Antibody Fv variants against the putative transcriptional regulator YddM

The target was YddM, a putative helix-turn-helix transcriptional regulator from Enterobacterales; the sequence used may be one domain of it. The site was a mostly helical surface mixing hydrophobic, polar and charged side chains.

Target sequence: MRQFKISHPGEIIARDLEDLGVSGRRFALNIGVTPATVSRFLAGKTALTPTLAIRIAAALGSTPEFWLRLQSA

Starting Fv: VH: QVQLVQSGAEVKKPGASVKVSCKASGYTFTSYYMHWVRQAPGQGLEWMGYINPYDGNTKYHQNFKDRVTMTRDTSISTAYMELSRLRSDDTAVYYCARSLRKMSPSFIFAYWGQGTTVTVSS VL: DIVMSQSPSSLSASVGDRVTITCKSSQSIYNVYLEKELLAWYQQKPGKSPKLLIFWASRRASGVPDRFSGSGSGTDFTLTISSLQPEDFATYYCQQSLSGATFGQGTKLEIK

This is the structural model for those sequences.
Amino acid sequence: MRQFKISHPGEIIARDLEDLGVSGRRFALNIGVTPATVSRFLAGKTALTPTLAIRIAAALGSTPEFWLRLQSA
Amino acid sequence: QVQLVQSGAEVKKPGASVKVSCKASGYTFTSYYMHWVRQAPGQGLEWMGYINPYDGNTKYHQNFKDRVTMTRDTSISTAYMELSRLRSDDTAVYYCARSLRKMSPSFIFAYWGQGTTVTVSS
Amino acid sequence: DIVMSQSPSSLSASVGDRVTITCKSSQSIYNVYLEKELLAWYQQKPGKSPKLLIFWASRRASGVPDRFSGSGSGTDFTLTISSLQPEDFATYYCQQSLSGATFGQGTKLEIK
């Protein structure tokens, strides 16, 4: 059974960006990835890649390994 | 209503160890980093380290790295901080503090335990 | 570690006064990815744990009265209490969150 109480990593980060007042497009530019890549990820439509995990961890202060483990669970 | 309830006051002799507990309620324990911060009498606040309760990953400030161990028991939503080889200048109130943001250490401490006074004296 | 310096160390004020406390970091605490100044303010009353007031330099935490405001950028930050209330007599700490957590030495606000 999927643990439906745990959000996709993209949904967690989307809520953070909304609270920060930083759009998904702006965030994508800030971390050096395409807006389309970030948009699909934040919407929960694509999986987190190792490359994207590294860039997200640099911005938010977590580790890439944490985000990847959260997704695989 | 997020609550962090810490274990009671401790009196220790130099050279001993102390283990302080922090029981969390009112939120998903594994979703937020737990930090430990201490305050010596009449002094400011000093960050000691964190634990990610999801996977047990820790980071310690260099001043405590060789003496502190942070652990957790997810079955009872409890974090622990153990400080060994106590000295008189370890006398302080020890706080657990939960990060503001989900899945991020963030270092913004939104919720604090009530504090545990540890006194180290001969 | 990024050093945080507060001033003044203490001050006395009357109910209704406007109070300003300053905090200076040893280097910029701006996060370019999040576009935020990573500065927080805490209030601590005697015998109590700290309470988060402000984060990201100017965002009030939930439940914090409008009379508390934060401002600043780069290395220079201020906390302002626009009309001091009896319950505001406390010690205030600033804290950077860009690289670990470092607190200022505190500012004790006393009733005159």

All structures and binding outcomes here were computational predictions, and none was measured. The prefixes H: and L: mark the antibody's heavy and light chains, and residues without a prefix belong to the target. Numbering is sequential along each chain.

In the starting model, CDR-H2 lay against Phe66, Arg69 and Leu70, while CDR-H3 reached Ile12, Asp16, Asp19, Trp67 and their neighbours. The light chain covered the surface around Leu20, Arg26, Asn30 and Ala59. Each mutant was made from the best design so far and compared with it.

1. The first mutant had arginine in place of L:Asn31, a CDR-L1 residue that hydrogen-bonded to the backbone of Ala59. It underperformed in silico, and the starting design was kept. The complex could not be modelled reliably, so the arginine's contacts were unknown. A long, charged side chain may have fitted poorly where a short amide had met the target backbone.

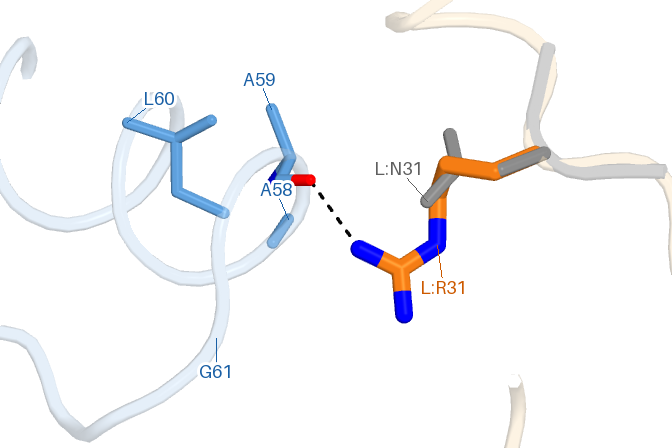
Arginine in place of L:Asn31 near Ala58, Ala59, Leu60 and Gly61, with the old side chain gray, the new one orange and target residues blue. Only one of the repeated predictions is pictured each time, with dashes for its possible hydrogen bonds; the text goes by what most predictions agree on, which may be fewer bonds.

2. Arginine was put in place of H:Tyr33 in CDR-H1, whose ring only grazed Ser62 and Phe66. The predicted effect was negative, so tyrosine stayed. No dependable binding geometry emerged, though one possibility is that a positive charge was unwelcome beside the hydrophobic ring of Phe66.

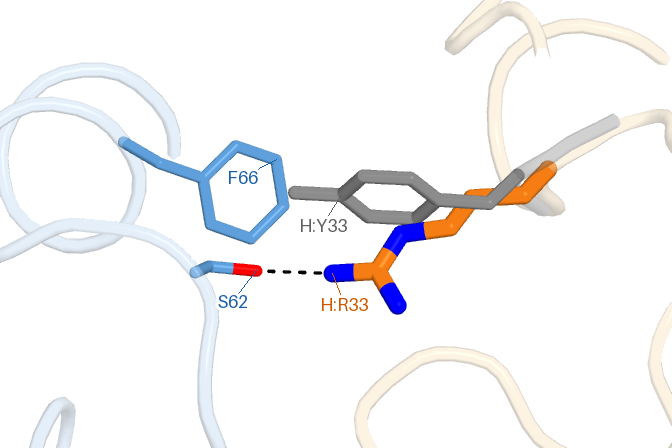
Arginine in place of H:Tyr33, with Ser62 and Phe66.

3. This mutant carried tyrosine in place of H:Leu100, a CDR-H3 residue with no lasting contact with the target. It outperformed the start by a wide margin in silico and became the best design so far. The tyrosine formed a hydrogen bond to Asp19, and elsewhere L:Glu35 came to rest against Val22. The longer side chain probably carried a hydrogen-bond donor to a carboxylate that leucine had no means of engaging.

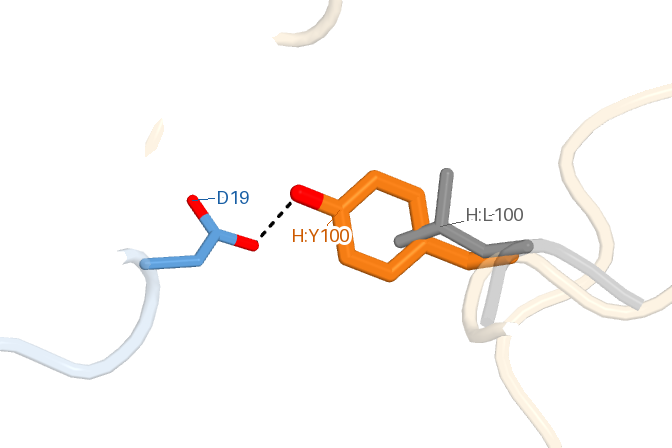
Tyrosine in place of H:Leu100, with Asp19.

4. Phenylalanine was tried in place of H:Tyr33, which at this stage just brushed Ser62. The predicted effect was neutral, and the change was not carried forward. The new ring sat against Ser62. Together with the arginine result, this suggested that the position suited an aromatic ring and that the hydroxyl added little in this design.

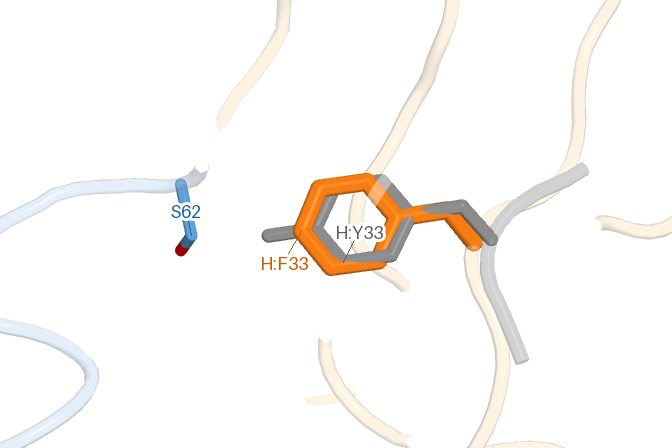
Phenylalanine in place of H:Tyr33, beside Ser62.

5. In CDR-H2, phenylalanine went in place of H:Tyr54, which lay against Phe66, Arg69 and Leu70. The mutant performed about as well in silico as the best design so far, and tyrosine was retained. Phenylalanine kept the contacts with Phe66 and Leu70 but not Arg69. The useful part of this residue was probably the ring covering those hydrophobic side chains.

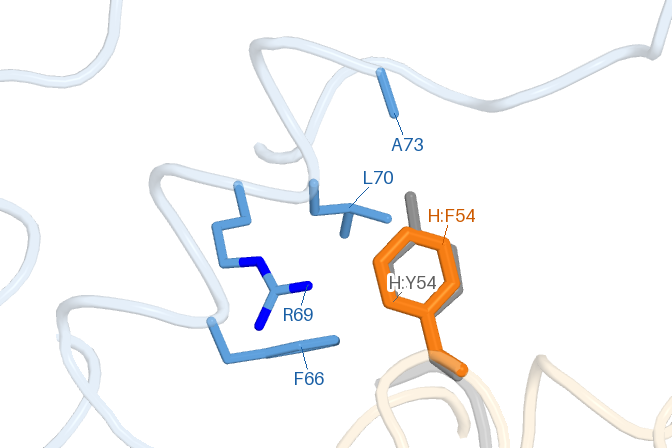
Phenylalanine in place of H:Tyr54, with Phe66, Arg69, Leu70 and Ala73.

6. The next change was tyrosine in place of H:Ser104, a CDR-H3 residue hydrogen-bonded to the backbone of Leu60. It was expected to hurt binding and was dropped. The tyrosine hydrogen-bonded to Asp16 and pressed against Asp16, Leu60 and Trp67, while L:Leu34 gained contact with Leu60. However, H:Met103 lost its backbone hydrogen bond to Ser62, and L:Glu35 left Val22. Accommodating the bulky ring may have shifted the interface at a cost that the new contacts did not repay.

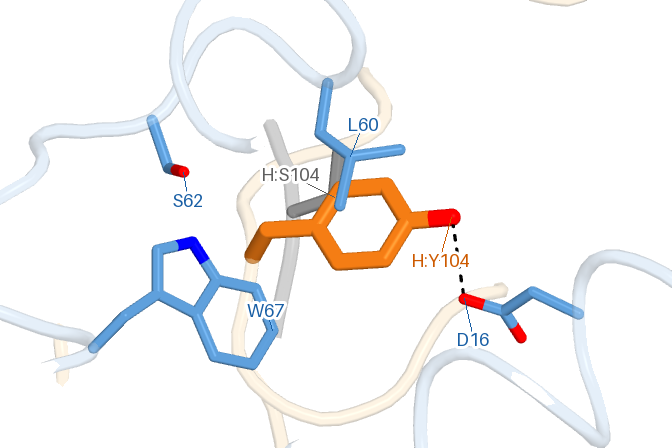
Tyrosine in place of H:Ser104, among Asp16, Leu60, Ser62 and Trp67.

7. Phenylalanine was placed at H:Tyr100, the residue hydrogen-bonded to Asp19. This mutant underperformed in silico, so tyrosine remained. Phenylalanine made no persistent target contact, and the salt bridge from L:Arg59 to Asp19 also disappeared, although H:Tyr33 gained contact with Ser62 and L:Leu34 with Leu60. Because the two side chains differ only by a hydroxyl, the comparison pointed to that group as an important part of tyrosine's advantage.

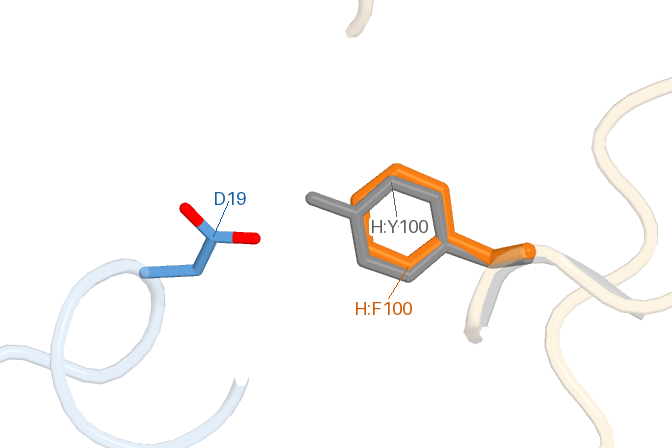
Phenylalanine in place of H:Tyr100, with Asp19.

8. This mutant had serine in place of L:Tyr33, a CDR-L1 residue that lay across Asn30, Ile31, Ala58 and Ala59 and hydrogen-bonded to Asn30 through its backbone. Predicted binding was essentially unchanged, and the change was not kept. Serine preserved the backbone bond and otherwise touched only Ala59. The main chain therefore seemed to matter more here than the broad coverage of the ring.

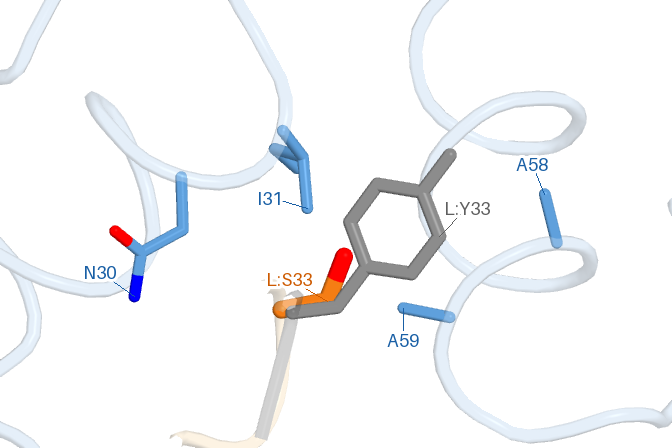
Serine in place of L:Tyr33, with Asn30, Ile31, Ala58 and Ala59.

9. Methionine was put in place of L:Leu38, a CDR-L1 residue that had no regular contact with the target. The predicted effect was positive, and the mutant became the best design so far. Methionine did not engage the target either, but H:Lys102 no longer sat close to the like-charged Arg15. A subtle adjustment of the loops may have eased that repulsion, although no direct contact explained the gain.

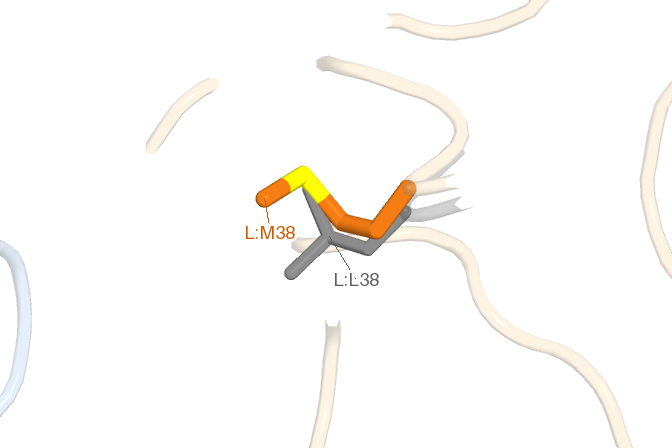
Methionine in place of L:Leu38, with no target residue close enough to be drawn.

10. Aspartate went in place of L:Glu35 in CDR-L1, which formed a salt bridge with Arg26, hydrogen-bonded to Asn30 and leaned on Val22. The change was expected to hurt binding severely and was discarded. The modelling gave no trustworthy arrangement of the complex. Aspartate keeps the charge but is one methylene shorter, so insufficient reach was the likely cause.

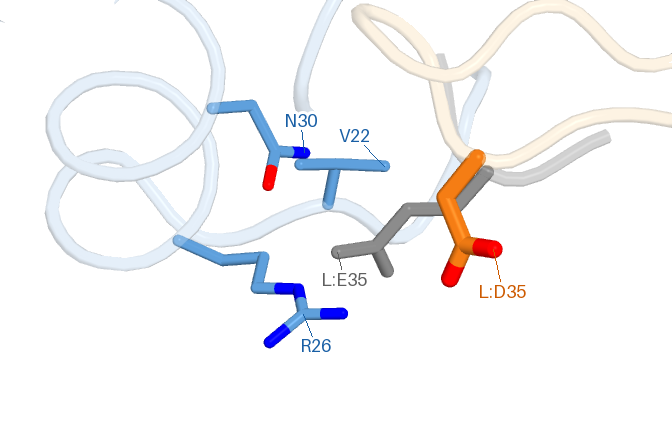
Aspartate in place of L:Glu35, with Val22, Arg26 and Asn30.

11. This mutant carried arginine in place of H:Asp55, the CDR-H2 residue salt-bridged to Arg69. The predicted effect was strongly negative, and aspartate stayed. The antibody could not be placed on the target with any certainty. Reversing the charge presumably turned an attraction to Arg69 into a repulsion.

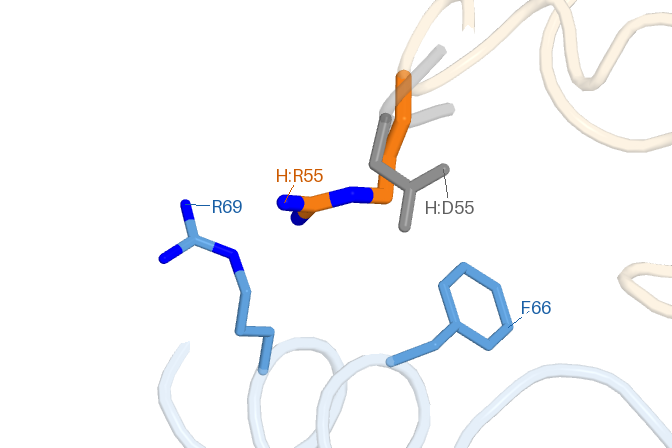
Arginine in place of H:Asp55, near Phe66 and Arg69.

12. At the base of CDR-H3, aspartate was tried in place of H:Ser99, which made no consistent target contact. The mutant outperformed the best design so far in silico and replaced it. Aspartate also stayed off the target, while H:Ser104 gained contact with Trp67 and gave up its hydrogen bond to the Leu60 backbone. An indirect effect on the loop's shape was plausible, but the contacts did not settle the reason.

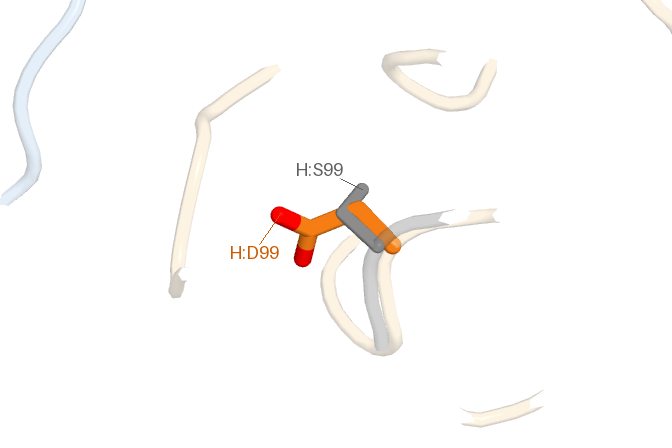
Aspartate in place of H:Ser99, with no target residue near enough to be shown.

13. Aspartate was again put in place of L:Glu35, now in the design carrying H:Asp99, where the glutamate still engaged Val22, Arg26 and Asn30. The mutant greatly underperformed in silico, and glutamate was retained. This time the contacts could be read: aspartate only skimmed Val22 and made neither the salt bridge to Arg26 nor the hydrogen bond to Asn30. That supported the inference that this position needed glutamate's length as well as its charge.

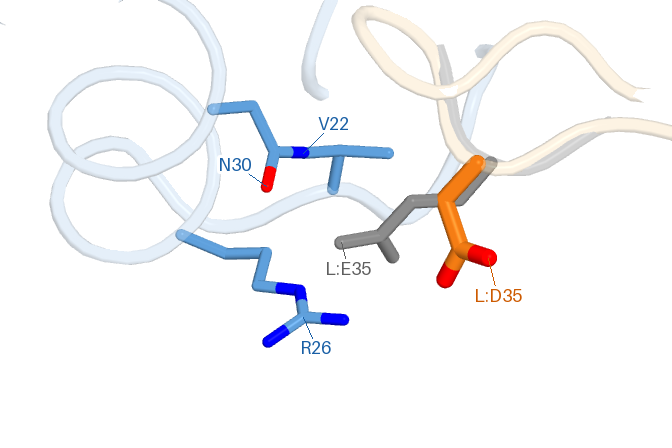
Aspartate in place of L:Glu35, shown beside Val22, Arg26 and Asn30.

14. Isoleucine went in place of H:Asn52, a CDR-H2 residue in marginal contact with Phe66. The change was expected neither to help nor to hurt, and asparagine was kept. Isoleucine settled against Phe66, and L:Leu34 picked up contact with Leu60. The contacts did not explain why this added hydrophobic packing brought no clear benefit.

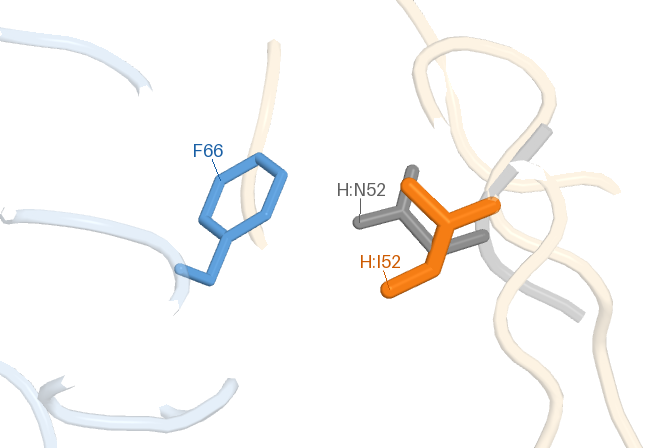
Isoleucine in place of H:Asn52, next to Phe66.

15. This mutant had leucine in place of L:Tyr33, which still covered Asn30, Ile31, Ala58 and Ala59 and made its backbone hydrogen bond to Asn30. It came out about level in silico and was not adopted. Leucine kept that bond and touched Asn30 and Ala59. Nearby, L:Leu34 gained contact with Ala59, and L:Val32 lost its own backbone bond to Asn30. As with serine, the position appeared tolerant of a different side chain while its backbone bond survived.

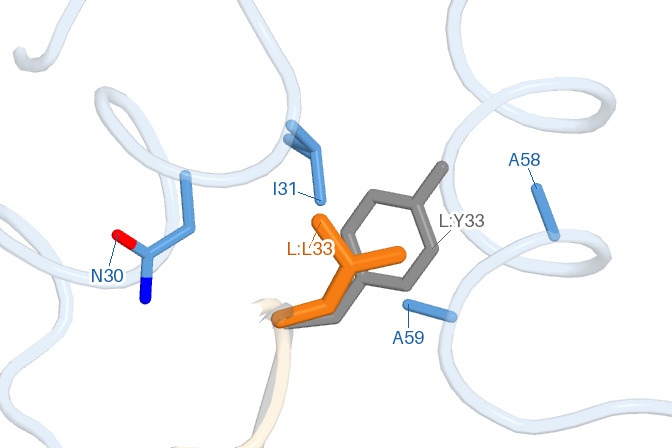
Leucine in place of L:Tyr33, with Asn30, Ile31, Ala58 and Ala59.

16. In CDR-L2, phenylalanine was put in place of L:Trp56, which rested on Asp19 and Leu20. The predicted effect was negative, so tryptophan stayed. The smaller ring reached only Leu20. The heavy chain also lost the hydrogen bond from H:Tyr33 to Ser62 and the contacts of H:Arg101 with Asp16 and H:Met103 with Leu70. The larger indole may have helped to seat the whole Fv, beyond covering its own patch.

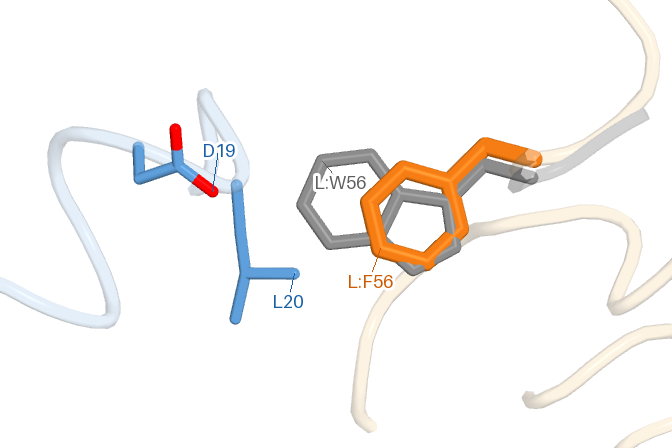
Phenylalanine in place of L:Trp56, with Asp19 and Leu20.

The best design overall was mutant 12, which combined tyrosine in place of H:Leu100, methionine in place of L:Leu38 and aspartate in place of H:Ser99. It far outperformed the starting design in silico, and its interface was predicted with confidence.

Final Fv: VH: QVQLVQSGAEVKKPGASVKVSCKASGYTFTSYYMHWVRQAPGQGLEWMGYINPYDGNTKYHQNFKDRVTMTRDTSISTAYMELSRLRSDDTAVYYCARDYRKMSPSFIFAYWGQGTTVTVSS VL: DIVMSQSPSSLSASVGDRVTITCKSSQSIYNVYLEKEMLAWYQQKPGKSPKLLIFWASRRASGVPDRFSGSGSGTDFTLTISSLQPEDFATYYCQQSLSGATFGQGTKLEIK

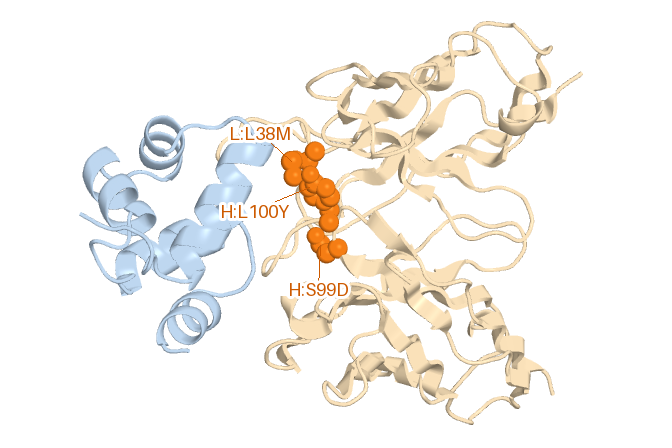
The whole final complex, with the target pale blue, the antibody pale orange and the side chains that differ from the start as orange spheres.

The predictions favored a binder that met the target's charged residues with partners of suitable chemistry and length. The largest gain came from H:Tyr100, whose hydroxyl reached Asp19, a residue also held by L:Arg59 and L:Trp56. On the basic side, Arg26 called for the long acidic side chain of L:Glu35, and Arg69 for a negative charge at H:Asp55.

Hydrophobic coverage came from the large ring of L:Trp56 over Leu20 and from an aromatic ring at H:Tyr54 over Phe66 and Leu70, where phenylalanine served about equally. H:Met103 lay against Ile12, Phe66 and Leu70, though its contribution was never tested. H:Tyr33 accepted phenylalanine, H:Asn52 accepted isoleucine, and L:Tyr33 accepted serine or leucine with its backbone bond to Asn30 intact. L:Met38 and H:Asp99 were favored without engaging the target, so loop positions outside the contact surface also deserved attention.

The predictions argued against shortening L:Glu35 or reversing the charge of H:Asp55 above all. They also disfavored removing the hydroxyl of H:Tyr100, shrinking L:Trp56, and placing arginine at L:Asn31 or H:Tyr33. At H:Ser104 they preferred the small side chain to a bulky ring, even though the ring touched more of the target.